Tuning a nanobody against a Bacteroides transcriptional regulator

The starting design is a nanobody modelled against a helix-turn-helix transcriptional regulator from Bacteroides. All structures and binding effects here are computed, and only experiments could confirm them.

Target: MDWNFISTVKRHVENNIDNQSFNVETLCSLMGMSRTSFYNKLKSLTDQAPADYIRLIRLEYAIRLLKEGEHNITEISEMTGFNDARYFRQVFKKHFNVSPSQYGKKIREHR

Starting nanobody: EVQLVESGGGVVQPGGSLRLSCVASRISISDNIMAWYRQTPGNQRDWLATIFGDDLTIYADSVKGRFTVSRDNAKNTVYLQMNSLRPEDTALYYCRDVFFNYWGQGTLVTVSS

This is the structural model for those sequences.
């Protein structure tokens, strides 16, 4: 298991979480890898393309912010590097099958 | 290598119950986002339920109130309790680790009289 690889990828993305210009090329540079090597390794470990994986990490971070309950959806989308809240809602629902507001409501009801 | 193995499928009459298990190996599912899906021949996999790291659960409308997802971290296992089963619940059932995008091989559930 390549825990160090995945944890390093997550660390780089999270250190740049609100930077909308952060992309696969930046990540590859930080990892010290060619795009081909990075793509192949990430695909073998997660079955996902690098751009999709960056978005997933951003969405996972957004879940933590939603649990804290201190920010609205628009603020969270900006804090996690998405261009606008509409796109954020679409991508969040695509990956987690629930909208960010539905998730936030459920968290408050569960507590 | 990472594996998710579903089990507990079988043949059951309408109105019956089954409990599916998804045992993970070479990966801890503690605090992971895990999900259940099902698939009928010729169709895409349908999302059924998600369990988040804090054990919050969300369900598709089609199974809400009938299905319950839970987790046992000590056994590295996710469960799907299925009650009030209907013939249209007949499908191959999969578990998934959402972040790592690992899928099991599936367990078959047949609901017929």

Numbering is sequential along each chain rather than by an antibody scheme. In the binder's CDR2 loop, F52, L56 and I58 cover target I63, F96, V98, Y103, K106, I107 and H110, while binder D54 forms a salt bridge with target K67. CDR3 reaches from target F96 across L56, I57 and E60 to L45 and Q48. Binder I33 in CDR1 also meets target F96, and framework W47 rests on target N97. Each round alters the parent sequence, meaning the best design so far.

Problem 1. Binder Y102 in CDR3 hydrogen-bonds to the backbone of target L45. What does Y102F do?

Solution. It is predicted to strengthen binding and is kept. F102 lies against target M1, while binder D54 gains a hydrogen bond to target Y103 and contact with I107. The hydroxyl's bond appears dispensable when the ring can find nonpolar contact.

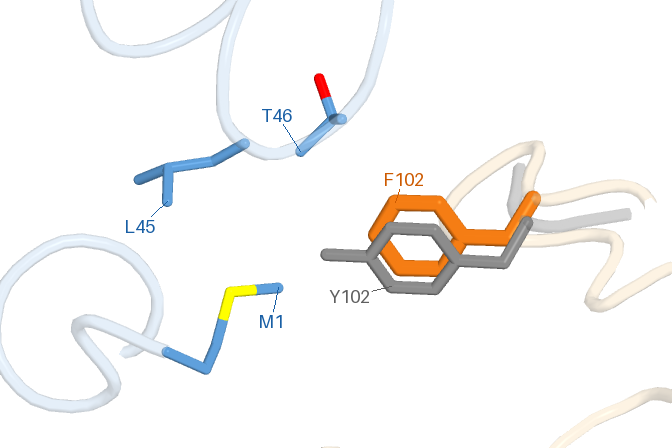
Y102F with target M1, L45 and T46, showing the old side chain in gray, the new in orange and target residues in blue. Each close-up shows one of several predicted models, with close polar atoms joined by dashes; the discussion ignores those that don't recur across predictions.

Problem 2. Binder F99 in CDR3 touches target K10, Y53, L56, I57 and E60, and its backbone bonds to Q48. How does F99M fare?

Solution. Predicted affinity increases, and M99 joins the parent sequence. Of the old partners it retains only target L56, I57 and E60, but it adds F96. A flexible chain may fit this helical surface better than a rigid ring.

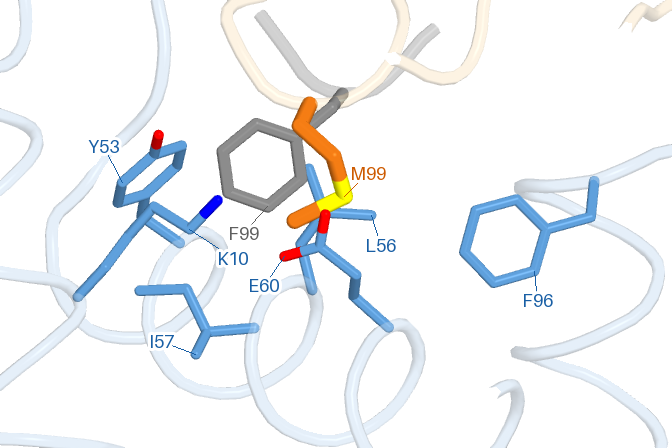
F99M with target K10, Y53, L56, I57, E60 and F96.

Problem 3. Binder R26 in CDR1 grazes target W3. What follows from R26Q?

Solution. Predicted binding is essentially unchanged, so R26 stays. Glutamine finds no lasting partner, suggesting a peripheral position.

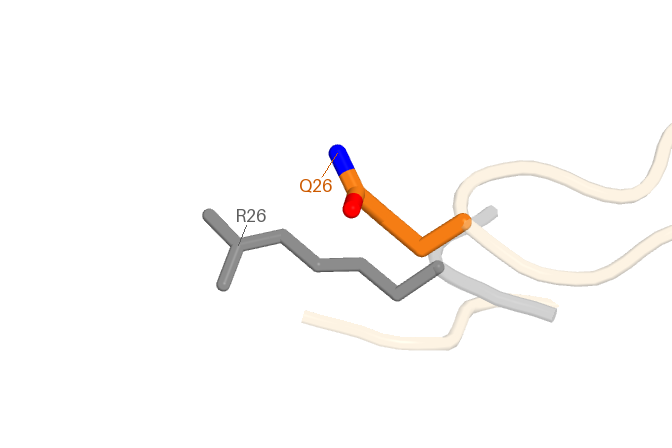
R26Q, with no target residue near enough to draw.

Problem 4. Binder F52 sits against target I63, F96 and Y103. What happens with F52V?

Solution. It is predicted to weaken binding and is dropped. Valine loses target F96, the pose shifts, and neighbouring CDR2 residues lose contacts with target K67, K106 and H110. The ring probably helps seat the whole loop.

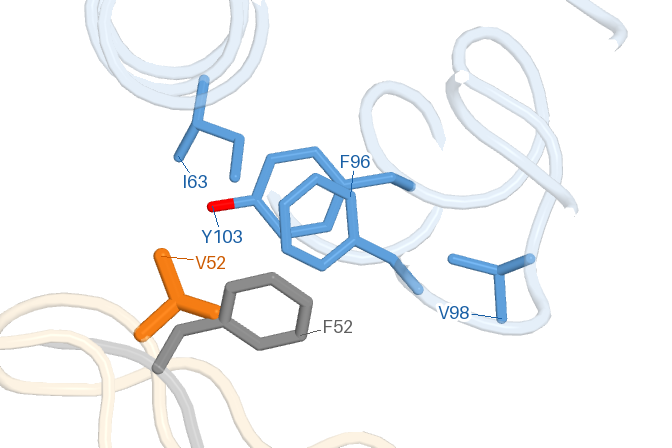
F52V with target I63, F96, V98 and Y103.

Problem 5. Binder D54 lies against target K67 and pairs with its charge. What is the effect of D54G?

Solution. Predicted affinity decreases, so D54 remains. Glycine only brushes target K67 and H110. Losing the salt bridge and loosening the backbone may both contribute.

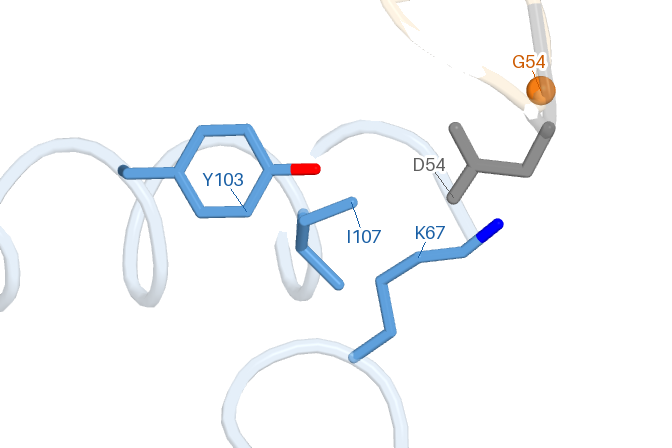
D54G with target K67, Y103 and I107.

Problem 6. Binder I33 contacts target F96. How does its isomer compare in I33L?

Solution. The predicted effect is negative, and I33 stays. Leucine still meets target F96, but binder V98 no longer does. The different branching may disturb their shared packing around that ring.

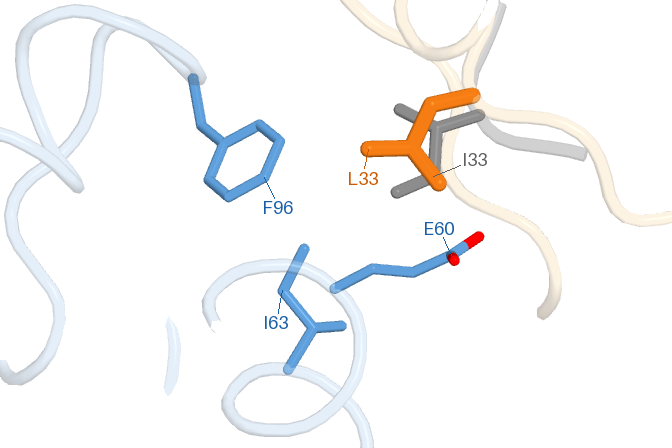
I33L with target E60, I63 and F96.

Problem 7. Binder V98 in CDR3 rests on target F96. What does V98M bring?

Solution. It is predicted to boost binding and is carried forward. M98 lies against target H95 and bonds to it through its own backbone. Binder D54 gains contacts with target I107 and H110, although binder F52 leaves target F96. Methionine's longer reach may let the interface settle differently.

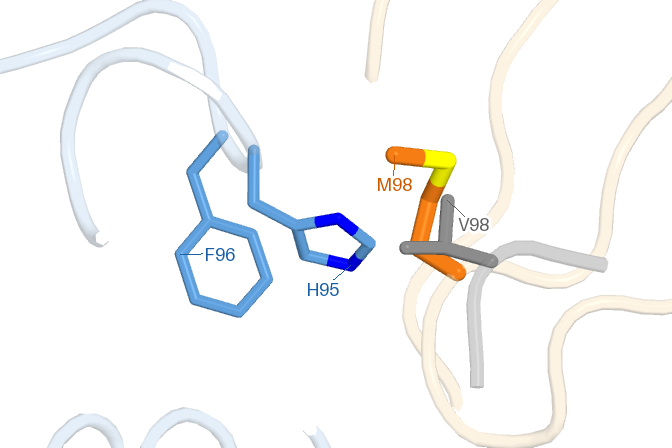
V98M with target H95 and F96.

Problem 8. Binder F102 touches target M1. How does F102K change things?

Solution. Predicted binding is weaker, so F102 is retained. Lysine meets target L45 instead, and binder F100 loses target K10. A charged group probably suits these nonpolar partners less well than a ring.

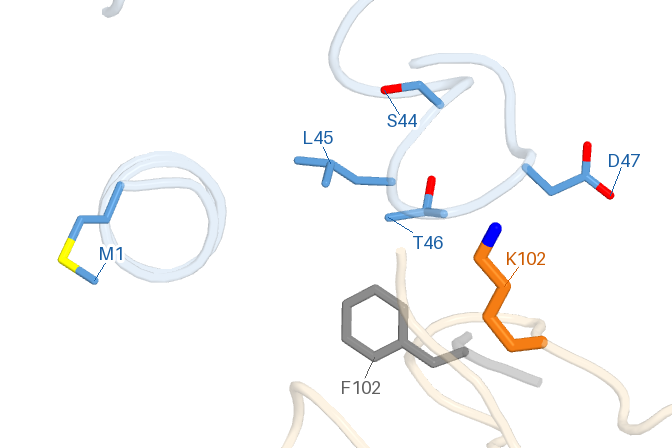
F102K with target M1, S44, L45, T46 and D47.

Problem 9. Binder R96 in CDR3 makes glancing contact with target H95. What comes of R96H?

Solution. It is predicted to diminish binding and is set aside. Histidine has no stable target partner, and binder F100 loses target K10. The direct contacts explain little, so arginine may act by supporting the loop's shape.

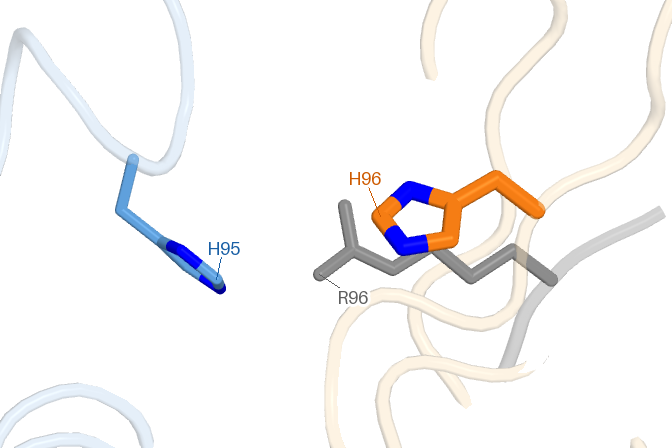
R96H with target H95.

Problem 10. Binder F52 now touches target I63 and Y103. What does F52P do?

Solution. Predicted affinity decreases sharply, and F52 stays. Proline keeps both partners, but binder D54 loses target I107 and H110, and binder I33 loses target I63. Its small ring and constrained backbone probably support CDR2 poorly.

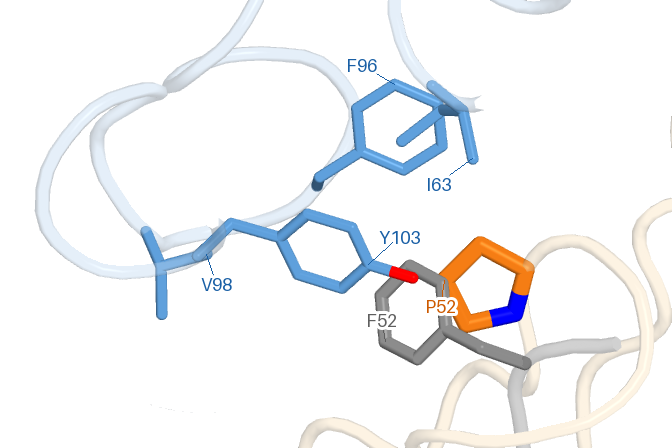
F52P with target I63, F96, V98 and Y103.

Problem 11. Binder D54 now contacts target I107, and its backbone bonds to H110. How does D54Y fare?

Solution. Predicted binding is far weaker, and the substitution is discarded. No reliable pose emerges, so there are no new contacts to interpret. Excess bulk is one possible cause.

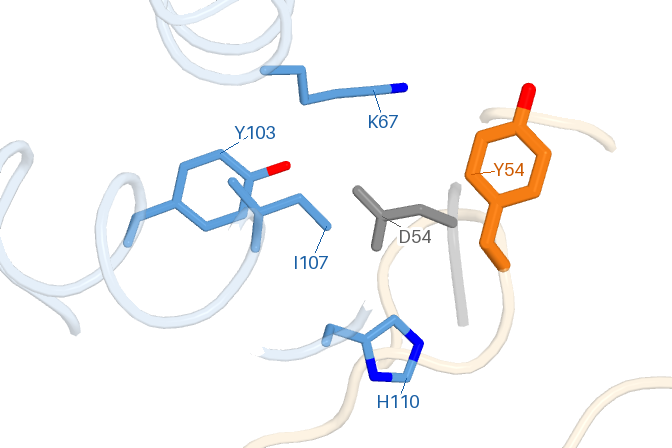
D54Y laid onto the parent's pose, with target K67, Y103, I107 and H110.

Problem 12. With binder D54 still against target I107 and H110, what happens with D54T?

Solution. The predicted effect is negative, so the parent sequence stands. Threonine preserves both interactions and touches target K67. Its lack of a negative charge beside that lysine is a likely cost.

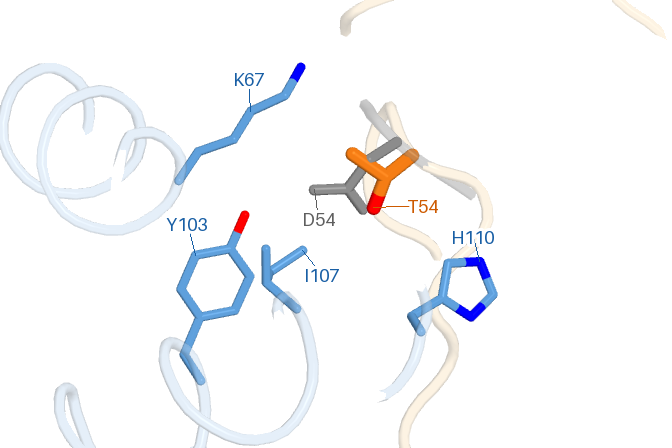
D54T with target K67, Y103, I107 and H110.

Problem 13. What does D54L do to the same contacts with target I107 and H110?

Solution. It is predicted to weaken binding greatly and is dropped. Leucine only skims both residues, and binder L56 loses target Y103. With glycine, tyrosine and threonine also behind aspartate, the site appears to prefer a compact acid and to tolerate large uncharged groups least.

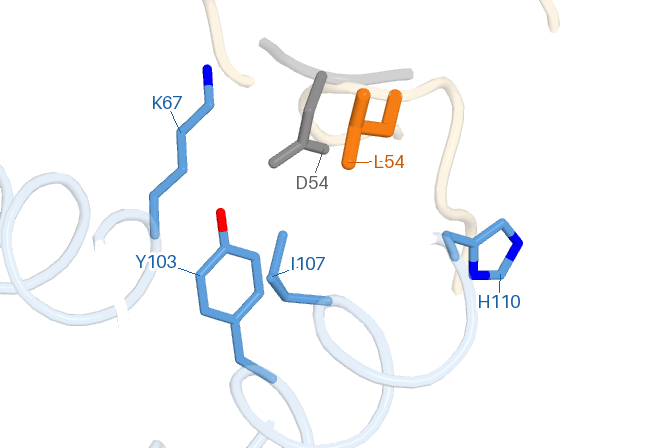
D54L with target K67, Y103, I107 and H110.

Problem 14. Binder I58 in CDR2 touches target N97, V98 and K106. What follows from I58F?

Solution. Predicted binding is stronger, and F58 enters the parent sequence. It spans target V98, Q102, Y103 and K106. New hydrogen bonds link binder Y37 to target N97 and the binder T57 backbone to target K106, and binder F52 regains target F96. Together these gains seem to outweigh binder D54's loss of target I107 and H110.

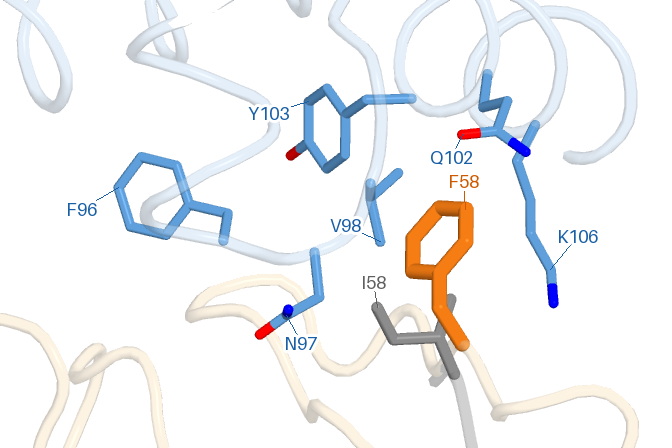
I58F with target F96, N97, V98, Q102, Y103 and K106.

Problem 15. Binder F52 again meets target I63, F96 and Y103. How does F52L compare?

Solution. Predicted affinity decreases steeply, so F52 remains. Leucine reaches only target Y103, and binder D54 loses target K67 and Y103. As with valine and proline, nonpolar character alone seems unable to replace a broad aromatic ring.

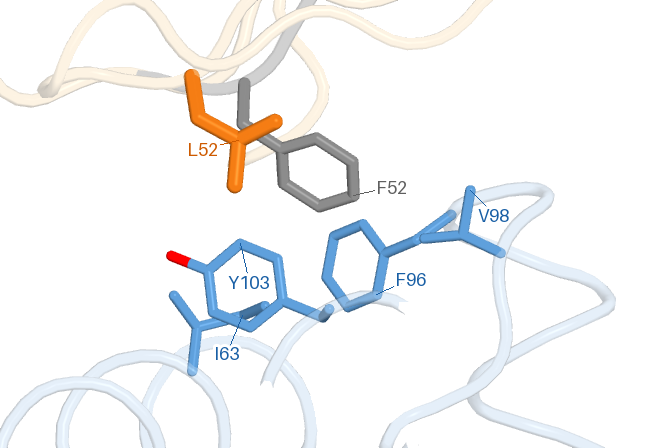
F52L with target I63, F96, V98 and Y103.

Problem 16. Binder N101 in CDR3 pairs backbone to backbone with target T46, and touches and hydrogen-bonds to D47. What is the effect of N101Y?

Solution. It is predicted to diminish binding and is not kept. Tyrosine instead contacts target Q48, L56 and H95, hydrogen-bonding to the last. These contacts apparently do not repay the lost bonds to target T46 and D47.

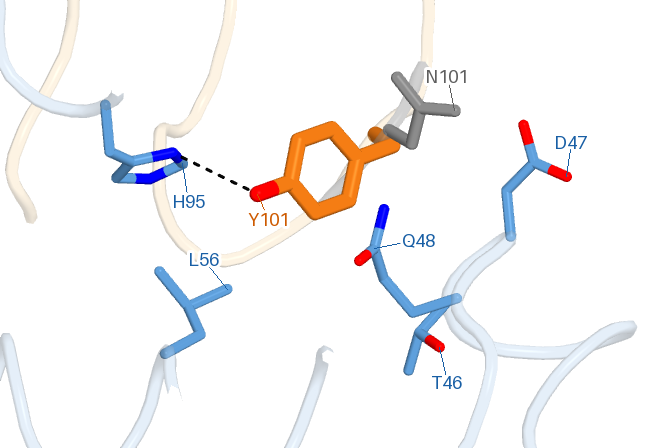
N101Y with target T46, D47, Q48, L56 and H95.

Problem 17. Binder R26 now brushes target M1. What does R26S do?

Solution. Predicted affinity stays about level, and the parent sequence is unchanged. Serine grazes target W3. As with glutamine, the side chain seems too loosely engaged to matter much.

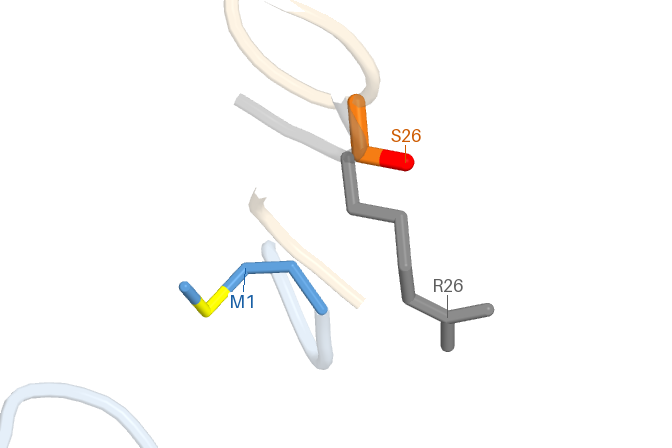
R26S with target M1.

Problem 18. Binder T50 in CDR2 lightly touches target F96. What happens with T50F?

Solution. The predicted effect is strongly negative, and T50 stays. F50 presses against target F96, but binder F52 loses that contact. The hydrogen bonds from binder Y37 to target N97 and from binder D54 to target Y103 also disappear. The added ring probably crowds an occupied site.

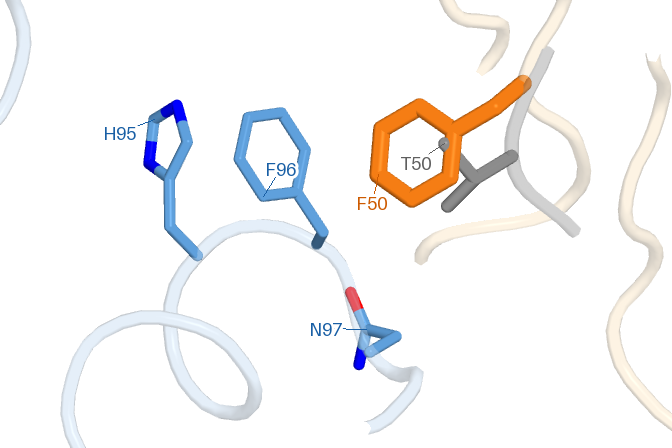
T50F with target H95, F96 and N97.

The best design overall is Y102F+F99M+V98M+I58F, with a confidently modelled interface and far stronger predicted binding than the starting design.

Final nanobody: EVQLVESGGGVVQPGGSLRLSCVASRISISDNIMAWYRQTPGNQRDWLATIFGDDLTFYADSVKGRFTVSRDNAKNTVYLQMNSLRPEDTALYYCRDMMFNFWGQGTLVTVSS

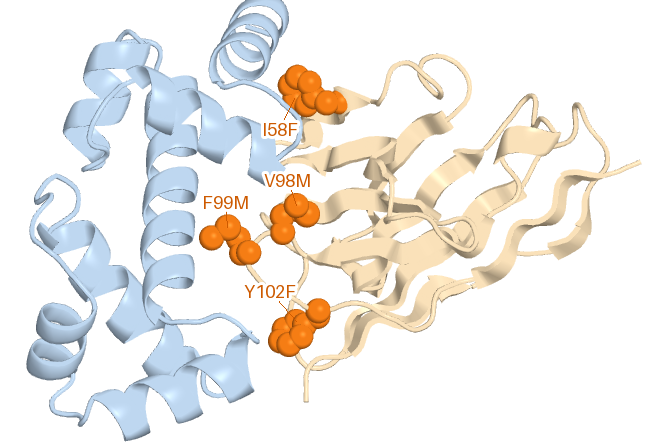
The final complex, with the target in pale blue, the binder in pale orange and the substituted side chains as orange spheres.

The predictions favor an interface carried by CDR2 and CDR3. In CDR2, they favor aromatic rings at binder 52, against target I63, F96 and Y103, and at binder 58, against target V98, Q102, Y103 and K106. Binder 54 does best as aspartate beside target K67. Around target F96, they prefer isoleucine at binder 33 and a small residue at binder 50.

In CDR3, the predictions favor flexible methionines at binder 98 and 99, the first against target H95 and F96 and the second against target L56, I57 and E60. They also favor a hydrogen-bonding asparagine at binder 101 and phenylalanine at binder 102, both near target T46 and D47. Binder R96 is worth keeping despite its scant contact, whereas binder 26 tolerates both polar alternatives tried. The largest predicted penalties, and so the changes most worth avoiding, come from proline or leucine at binder 52, bulky uncharged residues at binder 54, and phenylalanine at binder 50.